# Nanobody mutations against a halobacterial DUF3006 protein

The target was a DUF3006 domain-containing protein from Halobacteria, possibly a single domain of it.

Target sequence: MSDGTYTATVDRIEEGIAVCLLESEGEVIDERRLDAGELPDDCGEGTVLEIELRNDEVVALTPDRGESERRRERAQSRFDRLSRRPDEER

The site combined a helical stretch of the target, roughly E67 to L82, the loop after it, and a neighbouring surface of strands and loops that included T9, D11, G26, E45 and G46.

Starting nanobody: QVQLVEYGGGSVQAGGYLRLSCVASGSTSRINARGWYRQAPGKERELVASIARDGSTNYADSVKGRFTISRDNAKNTVYLQMNSLKPEDTAVYYCAALWGPFGDEVYWGQGTQVTVSS

A model of the two together, with the target as the first chain:
Amino acid sequence: MSDGTYTATVDRIEEGIAVCLLESEGEVIDERRLDAGELPDDCGEGTVLEIELRNDEVVALTPDRGESERRRERAQSRFDRLSRRPDEER
Amino acid sequence: QVQLVEYGGGSVQAGGYLRLSCVASGSTSRINARGWYRQAPGKERELVASIARDGSTNYADSVKGRFTISRDNAKNTVYLQMNSLKPEDTAVYYCAALWGPFGDEVYWGQGTQVTVSS
């Protein structure tokens, strides 16, 4: 992977290992496996991070709490809109 | 990109319990959130419970305290534990998944029948 900063999502945490999915332009392009203890506070499963890579290694992790909340709110709004038929009024 | 299959439906007496499961396959790493809906004949489909990627949950008022949504990410499975069942809970229950980083695509299971008799 090229050096730089990437948006990532914590996909899952299993047996102390966090699997982070790196994204570019809305697509998952790679993954990194990290010791879960190295995650920033409050960065559990489903949260968004900025990951800095240097020489194909993770050198920094920064939580993006705003984007995490925006993604969660968008999903809930979608579920709410799917709860009823679009128009049953006469 | 994702297929969902529900299990665990059936018939039960009022006051009883059932546990539904919904197994996902395909591009499951792109699942944004999971939910359960139900639809009784002649009624609108309603959201019963949802679980976001971060584990946060929401419930319809009609099921709070009786139903619990949970998940096992290693098995790509979401569950609905239904306790203290009432005849009014009779419906086809559908699993749904929101897919993509923004949850723009929706995938549905085929549904499983739950019947609660007096």

All structures and binding effects described here were computed, and none was measured in an experiment. Residues were numbered sequentially along each chain, without an antibody numbering scheme. Each mutant was made from and compared with the parent, the best design up to that point.

## 1. L98→M

The CDR3 mutation L98→M was predicted to destabilize the complex. In the parent, L98 rested against A75, R78 and F79 of the target helix. Methionine is also hydrophobic, but its flexible, unbranched chain may have filled that space less well. The mutant could not be placed reliably on the target, and leucine stayed.

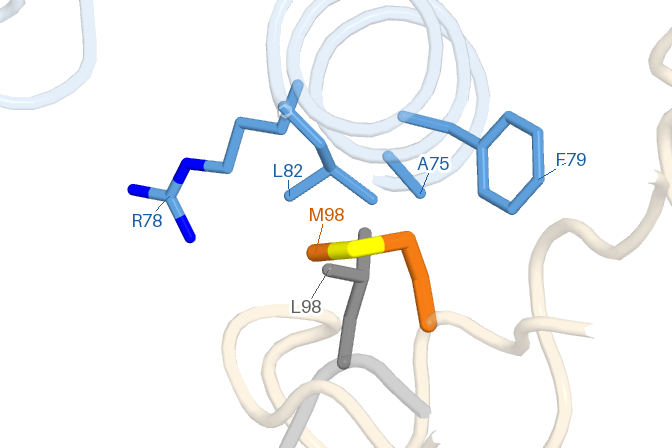
L98→M beside target A75, R78, F79 and L82, with the old side chain gray, the new one orange and target residues blue. These views use one predicted model apiece and draw its polar contacts as dashes; the discussion ignores those that don't recur across predictions.

## 2. D54→K

With D54→K in CDR2, the modelled interaction got weaker. The aspartate had formed a salt bridge with target R72, so lysine would have put a positive charge near another. Repulsion was a plausible cause, although the mutant's binding geometry was uncertain. The parent was kept.

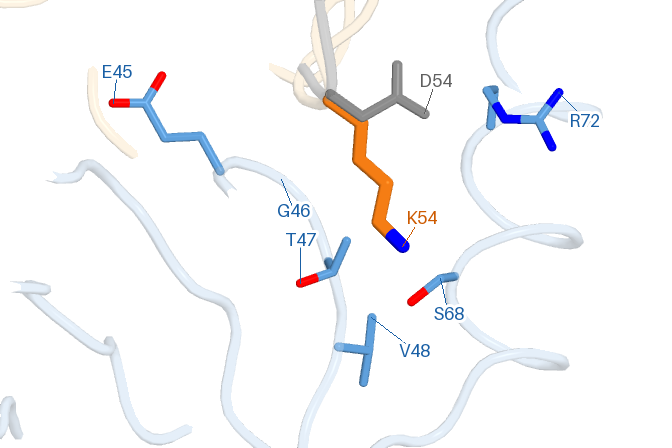
D54→K overlaid on the parent's pose, with target E45, G46, T47, V48, S68 and R72.

## 3. N32→Y and G35→V

The CDR1 double mutant N32→Y, G35→V was predicted to bind worse and was dropped. Binder N32 had only grazed target R71 and A75, as G35 had target F79. Both replacements added bulk and may have crowded the interface or disturbed the nanobody's fold. No dependable complex emerged, and neither mutation could be blamed individually.

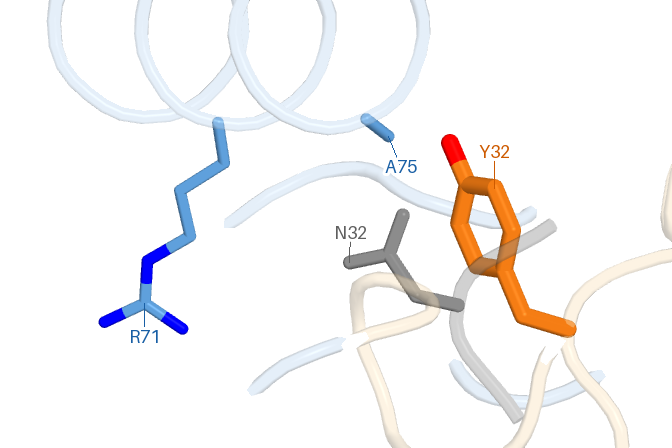
N32→Y with target R71 and A75.

## 4. D54→H

D54→H in CDR2 was predicted to be damaging. Histidine is mostly neutral and could not replace the salt bridge to target R72. Its own contacts were unresolved, but together with the lysine mutant it suggested that losing the negative charge was costly in this parent even without a charge reversal. D54 remained.

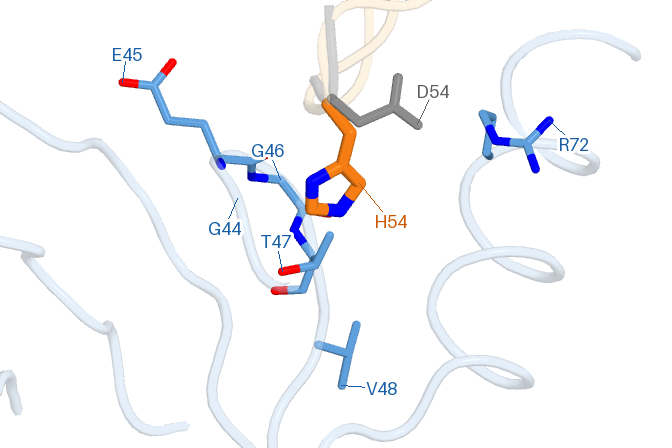
D54→H superimposed on the parent's pose, with target G44 to V48 and R72.

## 5. N58→D

The CDR2 mutation N58→D was predicted to be tolerated, without a gain. Asparagine had packed against target Q76 and hydrogen-bonded to it, whereas aspartate hardly reached it. That hydrogen bond therefore seemed to contribute little. The parent stayed as it was.

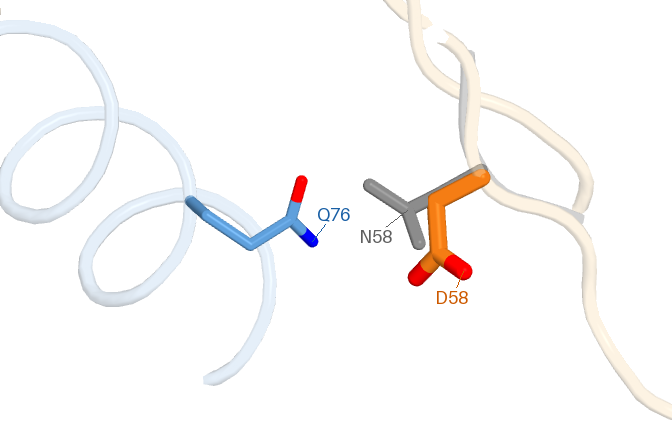
N58→D next to target Q76.

## 6. L98→R

The modelled interaction weakened with L98→R in CDR3. Arginine would have brought a charge into leucine's place among target A75, R78 and F79, probably spoiling the nonpolar packing and repelling R78. The prediction gave no trustworthy arrangement to confirm this, and the mutation was discarded.

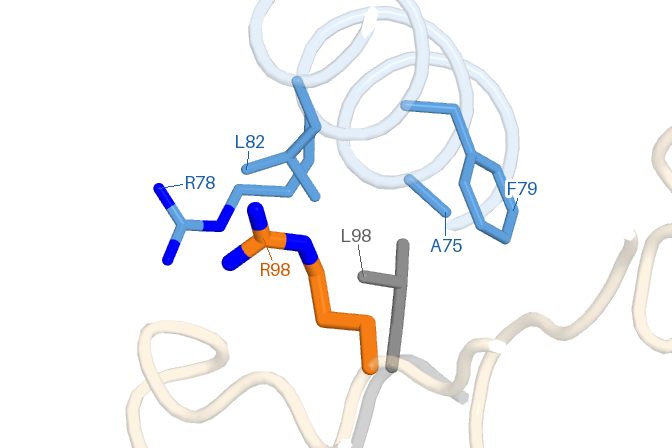
L98→R laid onto the parent's pose, with target A75, R78, F79 and L82.

## 7. A33→F

In CDR1, A33→F was predicted to destabilize the complex. The small alanine had sat directly against target F79, which binder Y37, L47, S50 and L98 also surrounded. A phenyl ring probably took up room that F79 needed, though the mutant's position was too uncertain to show a clash. The parent was retained.

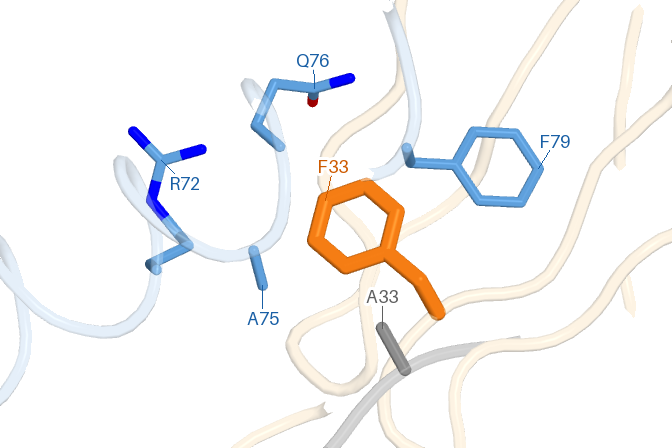
A33→F with target R72, A75, Q76 and F79.

## 8. L98→A and F102→L

Combining L98→A and F102→L in CDR3 was predicted to be damaging. In the parent, L98 had contacted target A75, R78 and F79, and F102 had lain against target R74. The new contacts could not be assigned. Alanine would have removed much of the packing at an already sensitive position, but this mutant alone could not separate the two mutations. It was set aside.

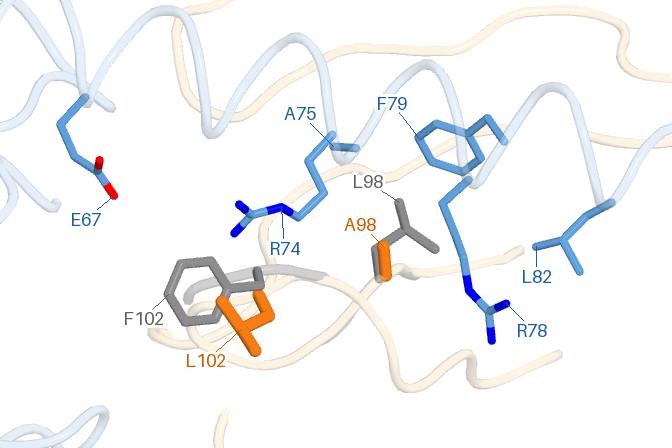
L98→A and F102→L overlaid on the parent's pose, with target E67, R74, A75, R78, F79 and L82.

## 9. F102→L and V106→A

The CDR3 pair F102→L and V106→A left predicted binding about the same. L102 kept the packing against target R74 and added a backbone hydrogen bond to it, while binder P101 gained contact with target E23. V106 had leaned on target L82, but alanine only brushed L82 and R78. A gain and a loss may have cancelled, and the pair was not adopted.

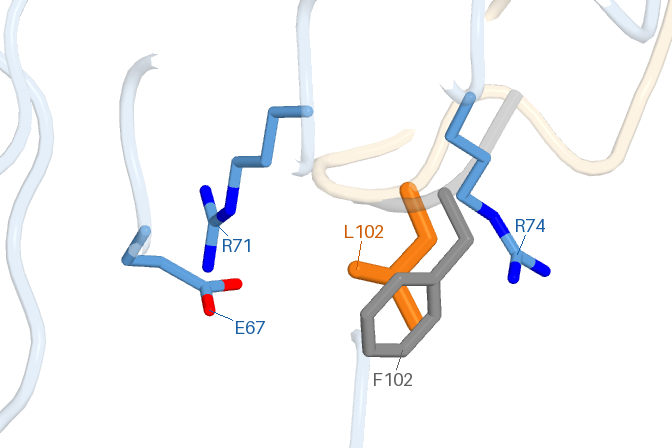
F102→L with target E67, R71 and R74.

## 10. G35→M and D104→Y

A mutant carrying G35→M in CDR1 and D104→Y in CDR3 was predicted to bind worse. G35 had been in marginal contact with target F79, and the backbone of D104 had hydrogen-bonded to target R78. Methionine may have been too large, or tyrosine may have removed a useful negative charge beside the arginine-rich helix. With two mutations and no reliable bound structure, the cause stayed open. The parent was kept.

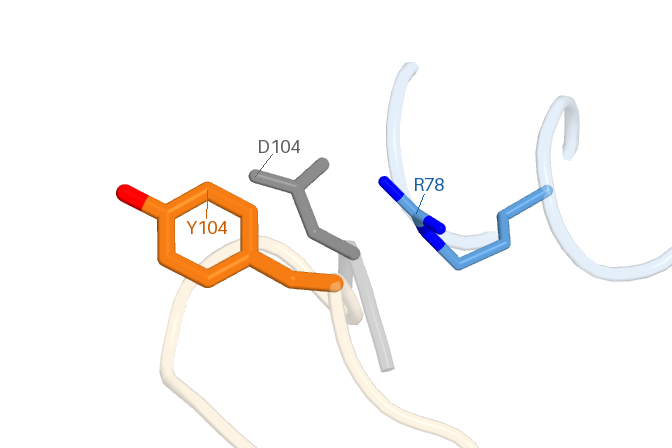
D104→Y beside target R78.

## 11. R34→Y

R34→Y in CDR1 was predicted to be neutral. Arginine and tyrosine both merely skimmed target F79, suggesting that this side chain had little part in the interface. The mutation was not carried forward.

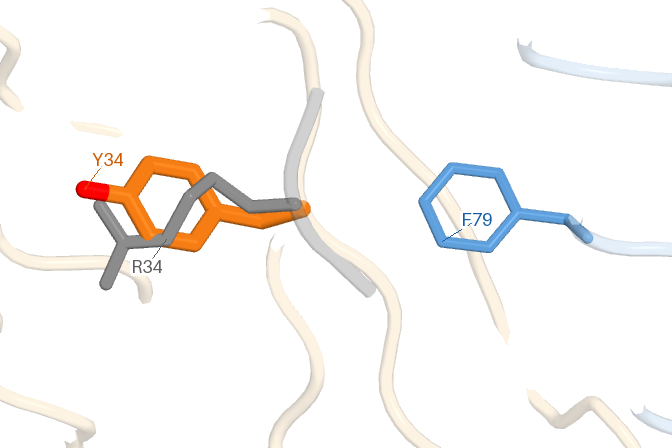
R34→Y near target F79.

## 12. F102→V

The modelled interaction was essentially unchanged by F102→V in CDR3. Phenylalanine had packed against target R74, while the shorter valine made only glancing contact with R71 and R74. Elsewhere, binder P101 gained packing with target E23, and binder A52 lost it with target R72. These shifts may have balanced out, and the parent remained.

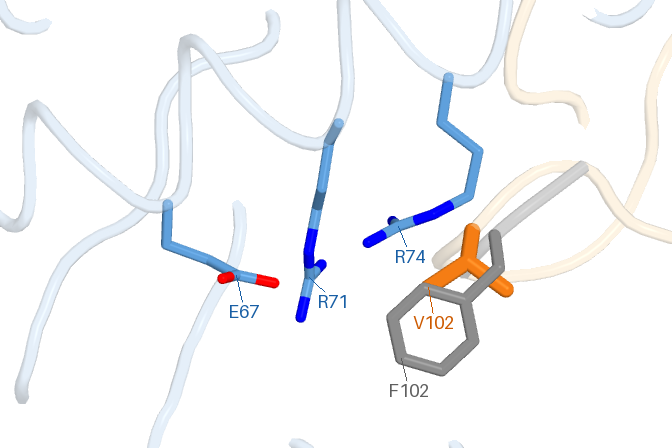
F102→V with target E67, R71 and R74.

## 13. S29→T

S29→T in CDR1 was predicted to be tolerated but offered no advantage, so serine stayed. Both residues lay at the fringe of target D11 and L21. Binder E44 lost its contact with target R85, and binder N58 its hydrogen bond to target Q76, again suggesting that this bond was dispensable.

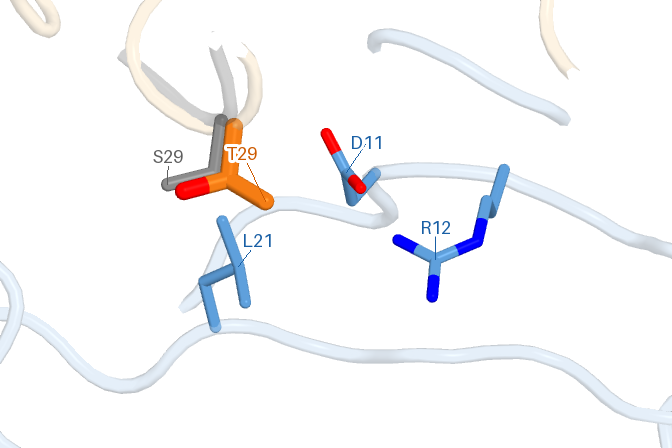
S29→T near target D11, R12 and L21.

## 14. F102→L

On its own, F102→L in CDR3 was predicted to stabilize the complex, and this mutant became the parent. Leucine packed against target R71 as well as R74. Binder P101 gained contact with target E23, and in the framework E44 packed against target R84 while R45 formed a backbone-to-backbone hydrogen bond with it.

Leucine may have fitted the aliphatic stems of the helix arginines better than a rigid ring or a short valine. The result also implied that L98→A had caused the loss in mutant 8, and that V106→A had offset the benefit in mutant 9.

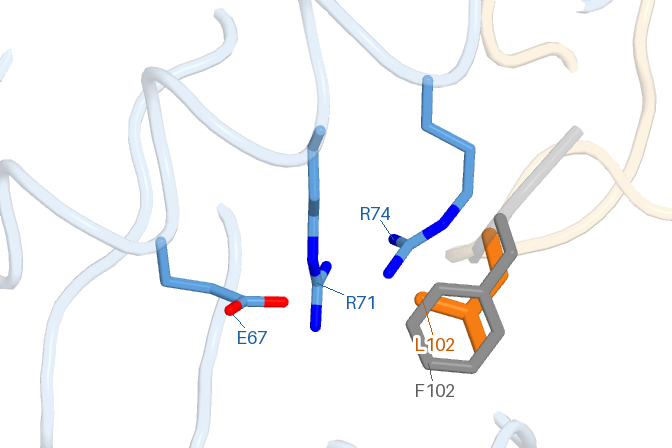
F102→L alongside target E67, R71 and R74.

## 15. A52→Y

With A52→Y in CDR2, the modelled interaction got stronger. Alanine had packed only against target R72, whereas tyrosine spanned R71, R72 and A75. Aromatic rings can lie flat against arginine side chains, and the broader contact apparently outweighed the loss of a salt bridge between binder R30 and target E27. Y52 joined L102 in the parent.

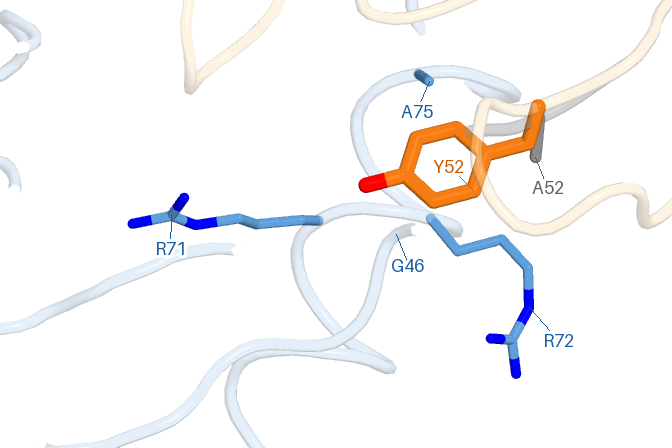
A52→Y with target G46, R71, R72 and A75.

## 16. A33→G and R53→K

Together, A33→G in CDR1 and R53→K in CDR2 were predicted to be advantageous, and both were kept. Glycine retained only slight contact with target F79, against which alanine had packed. Lysine preserved arginine's salt bridge to target D11 and its contacts with T9 and G46, and added packing against D11. Extra room for F79 or a closer fit at D11 could have helped, but neither mutation was tested alone.

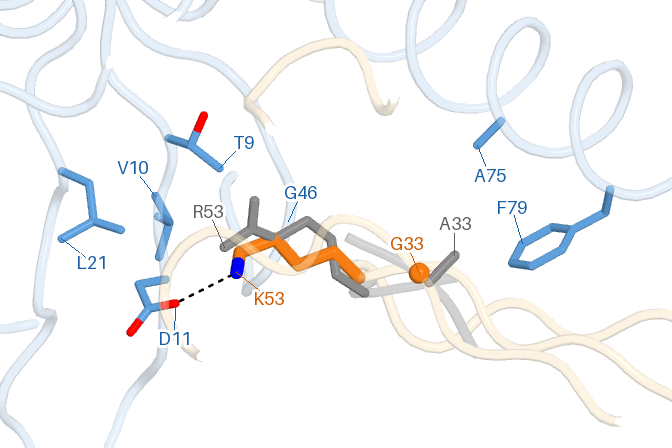
R53→K and A33→G with target T9, V10, D11, L21, G46, A75 and F79.

## The final design and what the target favored

The best design carried A33→G, A52→Y, R53→K and F102→L. It was predicted to bind far better than the starting nanobody, with moderate confidence in the modelled interface.

Final sequence: QVQLVEYGGGSVQAGGYLRLSCVASGSTSRINGRGWYRQAPGKERELVASIYKDGSTNYADSVKGRFTISRDNAKNTVYLQMNSLKPEDTAVYYCAALWGPLGDEVYWGQGTQVTVSS

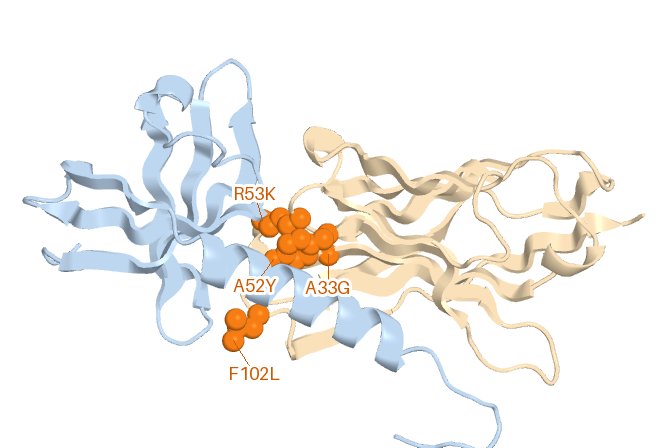
The final complex, with the target pale blue, the binder pale orange and side chains that differ from the start as orange spheres.

The predictions favored a largely hydrophobic cradle for target F79 and L82, built from binder Y37, L47, L98, V106 and W108. Along the arginine-rich helix, they preferred tyrosine at binder position 52 and leucine at 102, with D104 forming salt bridges to target R74 and R78. On the adjacent acidic surface, positive side chains fitted: binder K53 paired with target D11, and binder R71 with target E45.

The predictions argued against replacing binder L98, shortening V106 or placing a large residue at 33. Bulk at 35 was suspect, though it appeared only in double mutants. Aspartate was preferred to lysine or histidine at 54, even though its salt bridge to target R72 was absent from the final model. The mutations tried at binder positions 29, 34 and 58 made little predicted difference.